# Designing a minibinder against ferrous iron transport protein A

The target is ferrous iron transport protein A.

Target sequence: MRFLRKVARMSSAISQTLPLELLATGEQGTVIEVDGDPNLVIRLEEIGLHSGVVVRMIQPGSPCILEINHQRYSFRFDESTQVFVDLTP

Starting binder: SKKAQAFLKALLKRLKEAKEEAERRGDFKEARENKAAYDFLDSVPKEDFDEDYEELKRMYRLGLPN

All structures and binding outcomes described here are computed predictions, not measurements.

## Helix 1 and its partners in helix 3

Trial 1 makes the swap R14K in the binder's first helix. Versus the incumbent, meaning the best design so far, this variant is probably an equally good binder. Like arginine, lysine forms a salt bridge with target D86, hydrogen-bonds to the backbone of target A13 and rests against target I14 and I32. An added hydrogen bond to target T17 brings no clear benefit, so the starting design stays.

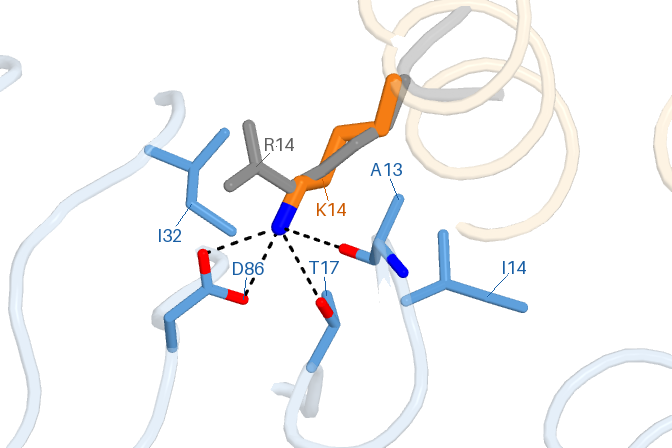
R14K beside target A13, I14, T17, I32 and D86, with the old side chain gray, the new one orange and target residues blue. Only one of the repeated predictions is pictured each time, with dashes for its possible hydrogen bonds; the description keeps to bonds found in a majority of the models.

Trial 2 combines F7P, L11S and K13T in helix 1; predicted binding is diminished. Binder F7 lies against target T17, L18, P19 and F84, whereas proline meets I32 and E33 in a shifted pose. Serine only grazes the target where L11 touches target I14 and T17, and position 13 loses a marginal contact. Binder K3 also loses its salt bridge to target E21. Lost hydrophobic surface and proline's tendency to disrupt helices are both plausible causes.

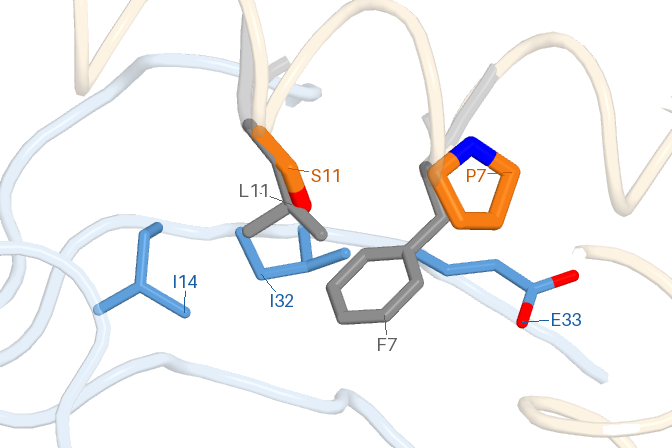
F7P and L11S near target I14, I32 and E33, with the old binder overlaid on the new pose.

Trial 3, F7K with D52E, gives a large loss in predicted affinity. The variant cannot be placed reliably on the target, so only the old contacts offer clues. Lysine puts a charge at the largely nonpolar site of F7. Binder D52, in helix 3, hydrogen-bonds to the backbone of target R2, F3 and L4, where a helix begins, and glutamate may be too long for that geometry.

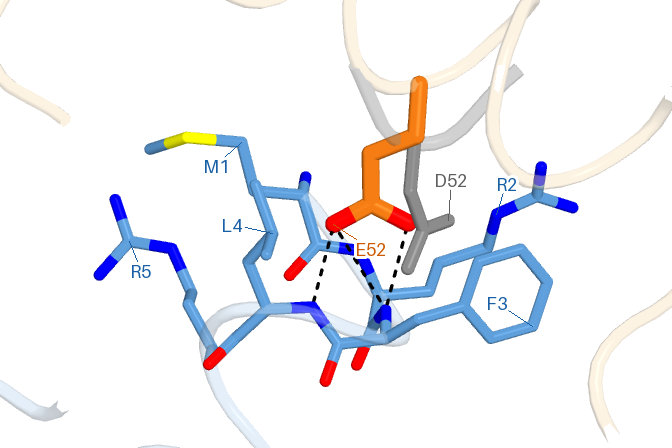
D52E with target M1, R2, F3, L4 and R5.

In trial 4, the binder carrying K19H and K57V shows a predicted gain in affinity over the incumbent. Position 19, in helix 1, has no lasting target contact before or after. Position 57, in helix 3, touches target L22 in both designs, and valine may suit that leucine better than a charged lysine does. Elsewhere, binder F40 reaches target V7, and binder Y53 gains a hydrogen bond to target Q82 as the K3 backbone loses one. Neither swap can be credited alone, and both are carried forward.

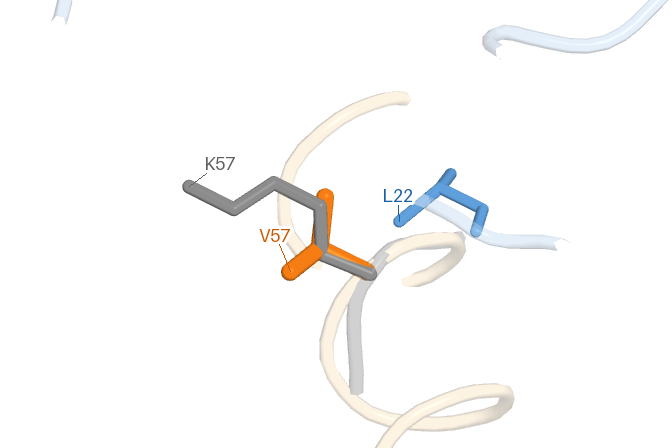
K57V next to target L22.

Trial 5 tries A10K, L11R and D52Y. Versus the incumbent, this variant is probably a far weaker binder. No trustworthy arrangement of the complex emerges. Binder A10 touches target F84 and binder L11 touches target I14 and T17, so both new charges fall at mostly nonpolar sites. Tyrosine also replaces the compact carboxylate that holds the target's backbone at position 52. Any of these changes could contribute.

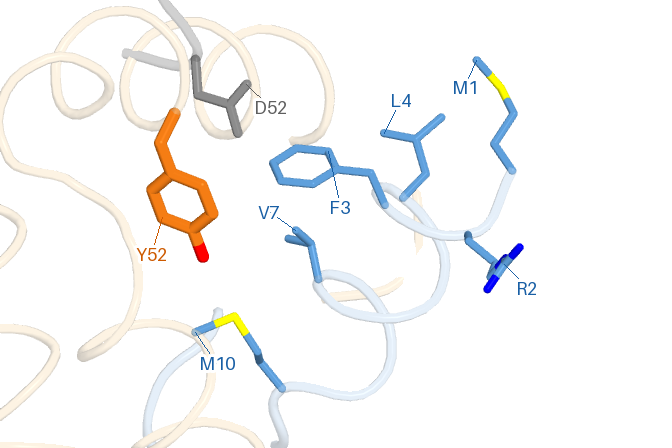
D52Y among target M1, R2, F3, L4, V7 and M10.

Trial 6 makes A10F alone; predicted binding is enhanced. Alanine reaches only target F84, while phenylalanine spans T17, I32, E33 and F84, apparently covering strand surface that the methyl group leaves open. Binder K13 gains a salt bridge with target E33, and binder Y60 reaches target L23. The design improves even though binder F7 loses target L4 and binder R14 loses its bond to target A13. F10 joins the incumbent.

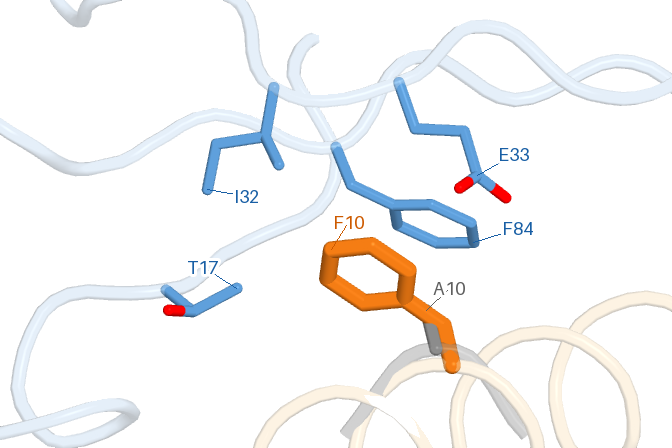
A10F with target T17, I32, E33 and F84.

## Around the target's N-terminal helix and L22

Trial 7, M59D with Y60F in helix 3, brings a large predicted affinity loss. Binder M59 touches target M1, but aspartate instead pairs with target R5 and bonds to the backbone of L4 and R5. The ring at position 60 keeps target L18 but leaves L22 and L23 for L4, A8 and I14. Binder D52 loses its bond to target R2. The new contacts seem to come at the price of a less favorable overall fit.

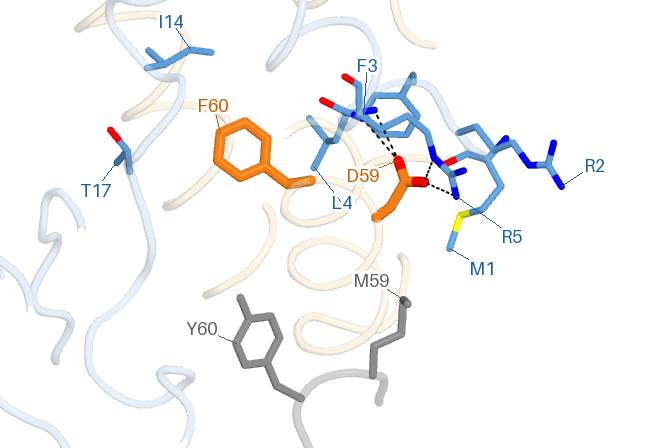
M59D and Y60F near target M1 through R5, I14 and T17, with the old binder overlaid on the new pose.

In trial 8, the binder carrying L41Q and E55S shows a large loss of predicted affinity relative to the incumbent. Binder L41, in helix 2, rests on target V7, whereas glutamine meets F3. Serine gives up the hydrogen bond from binder E55 to the backbone of target M1. Binder D48 and F49 also lose target F3 and L4, which binder L8 now touches. Together the swaps appear to unsettle the target's N-terminal helix.

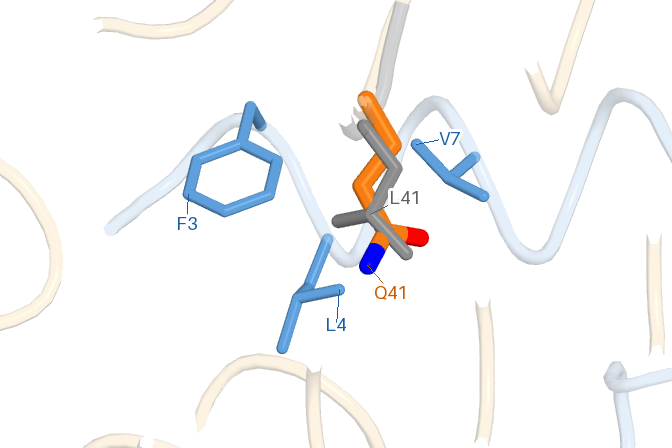
L41Q beside target F3, L4 and V7.

Trial 9 combines R14K, F40I and Y60R. Versus the incumbent, this variant is probably the stronger binder. K14 keeps the salt bridge to target D86 and trades contact with I32 for I14 and hydrogen bonds to A13 and T17. I40, in helix 2, retains target K6, V7 and M10 but loses F3. R60 gives up target L18 and L23, stays against L22, bonds to its backbone and forms a salt bridge with target E27. Since R14K is neutral in trial 1, the other swaps are likelier sources of the gain, though neither is isolated. All three are carried forward.

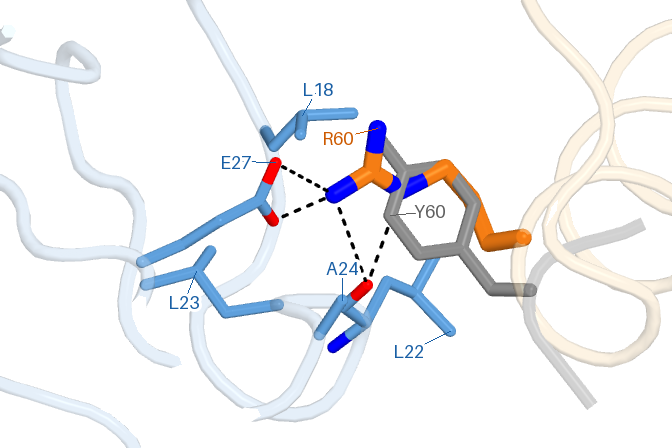
Y60R with target L18, L22, L23, A24 and E27.

## The face against target F84

Trial 10 introduces K3H, F10W and A18M in helix 1; predicted binding is sharply diminished. Histidine replaces the salt bridge to target E21 with a hydrogen bond. Tryptophan covers much the same patch as F10 and bonds to target E33, while methionine settles against target A13. However, binder F7 and L11 both lose target T17. The missing charge may matter, or the added bulk may nudge helix 1 out of place.

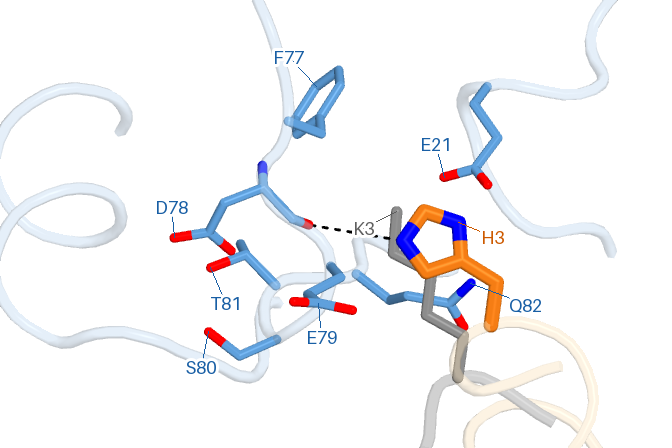
K3H near target E21 and F77 through Q82.

Trial 11, with F10Y, I40M and R60Y, yields a large drop in predicted affinity. Positions 10 and 40 keep their target partners, so the contacts reveal no cost there. Y60 regains target L18 and L23 but loses the E27 salt bridge and the L22 backbone bond. That fits a useful role for R60, although earlier incumbents also carry tyrosine here and the other swaps may share the blame.

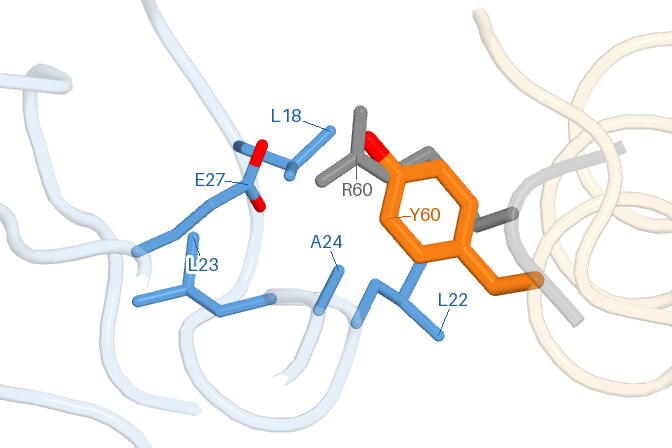
R60Y with target L18, L22, L23, A24 and E27.

In trial 12, the binder carrying F7E alone shows a loss of predicted affinity against the incumbent. Here F7 contacts target L4, T17, L18, P19 and F84, while glutamate retains only P19 and F84. Binder Y53 also loses its hydrogen bond to target Q82. A carboxylate is costly to strip of water and covers less surface than the ring, which suggests this site needs hydrophobic bulk. The proline and lysine variants are consistent with that reading.

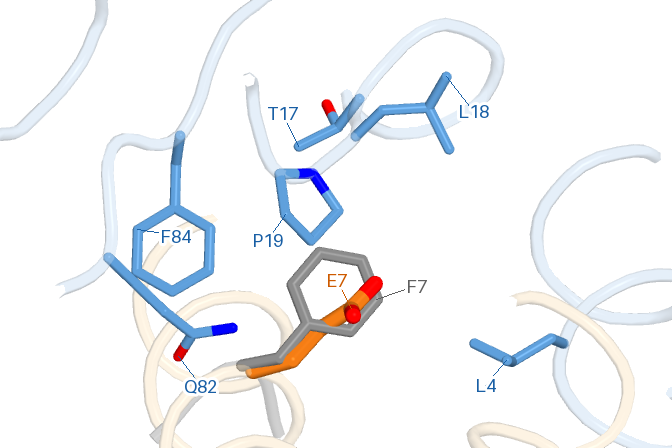
F7E among target L4, T17, L18, P19, Q82 and F84.

## Charged positions across the interface

Trial 13 makes E55W in helix 3. Versus the incumbent, this variant probably binds about equally well. Binder E55 now forms a salt bridge with target R2, and tryptophan exchanges it for contact with target M1. The tip of the target chain may be adaptable enough to accept either. The incumbent keeps E55.

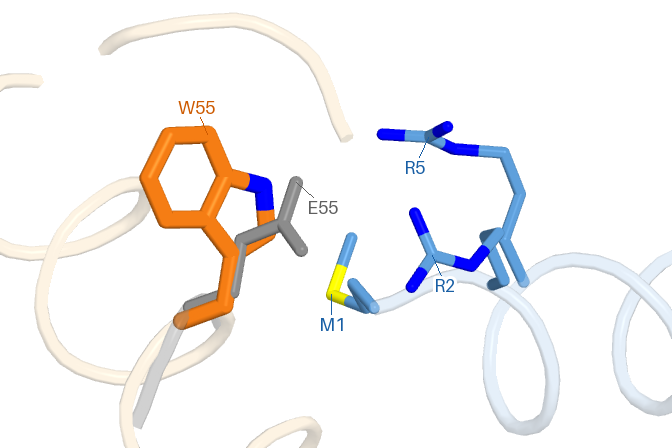
E55W beside target M1, R2 and R5.

Trial 14 combines D52N, L56F and R60F in helix 3; predicted binding is greatly diminished. Asparagine loses the backbone bonds to target F3 and L4 and merely brushes M1. F56 keeps target L4 but loses L18 and L22, and F60 leaves target L22 and E27 for A8 and I14. Helix 3 appears to be reseated, as in trial 7, which also places phenylalanine at position 60. The individual costs cannot be separated.

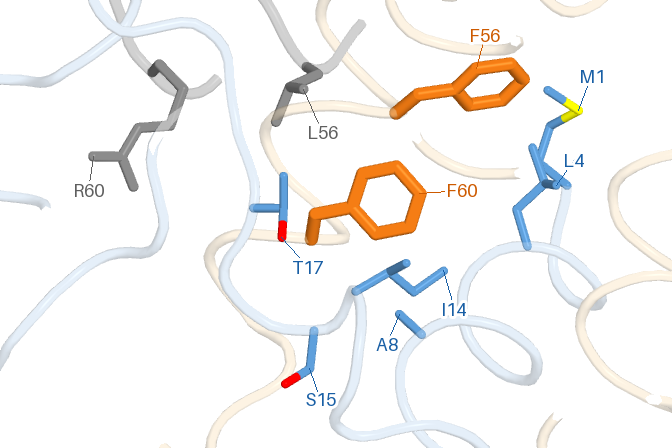
L56F and R60F near target M1, L4, A8, I14, S15 and T17, with the old binder overlaid on the new pose.

Trial 15, with F10I, K13E and A37E, leads to a large predicted affinity loss. Isoleucine keeps target E33 and F84 but no longer reaches T17 or I32. K13E turns a salt bridge with target E33 into a close pair of negative charges. E37, in helix 2, adds a hydrogen bond to target S11 but puts a charge beside nonpolar V7 and M10. Reduced coverage and unfavorable charges could all contribute.

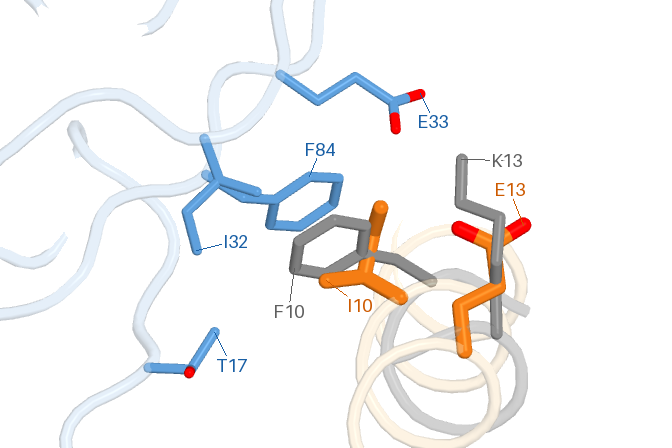
F10I and K13E with target T17, I32, E33 and F84.

In trial 16, the binder carrying E33R in its own helix 2 shows essentially no change in predicted affinity. Binder E33 only skims target M10, whereas arginine lies against it and hydrogen-bonds to the backbone of target R9 and M10. The added contacts do not explain the tie, and the swap is not kept.

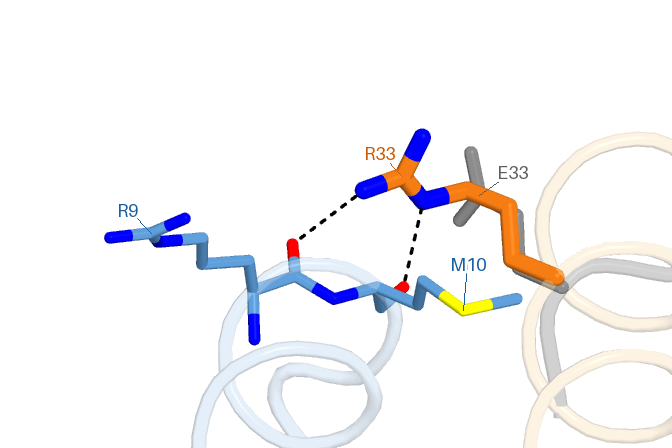
Binder swap E33R beside target R9 and M10.

## The interface as a whole

The overall best is the design from trial 9, carrying A10F, R14K, K19H, F40I, K57V and Y60R. It is predicted to bind far better than the starting design, and its interface is modelled with confidence.

Final binder: SKKAQAFLKFLLKKLKEAHEEAERRGDFKEARENKAAYDILDSVPKEDFDEDYEELVRMRRLGLPN

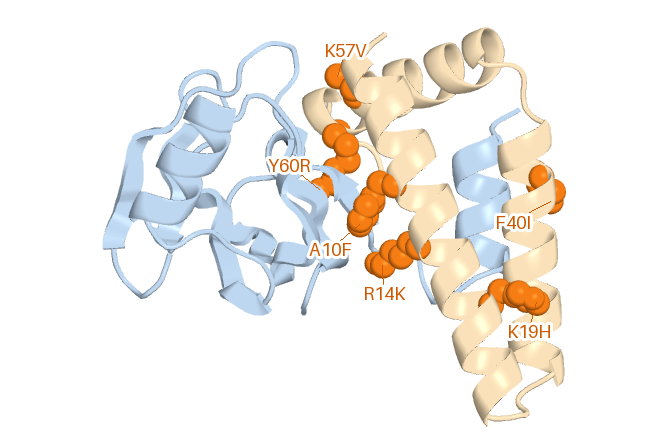
The final complex, with the target pale blue, the binder pale orange and side chains that differ from the start as orange spheres.

On binder helix 1, the predictions favor phenylalanine at positions 7 and 10, covering the target surface around T17 and F84. These choices have the firmest support, since single swaps test both. Nonpolar L11 and L15 meet target I14, and positive side chains at 3, 13 and 14 pair with target E21, E33 and D86, respectively. Either lysine or arginine serves at 14.

Against the target's N-terminal helix, the favored design places nonpolar A37, I40, L41 and F49, with D52 bonding to the backbone where that helix starts. Around target L22 it uses aliphatic L56 and V57, plus R60 reaching to target E27. These preferences are less certain, because they rest on combined swaps or on contacts alone. Binder positions 33 and 55 tolerate the changes tried.

The predictions argue against charge or proline at binder position 7 and, more tentatively, against polar residues at 11 and 41, negative charge at 13, phenylalanine at 60 and replacing F10 or D52. They favor keeping the hydrophobic coverage and its surrounding charge pairs intact over adding new contacts at their expense.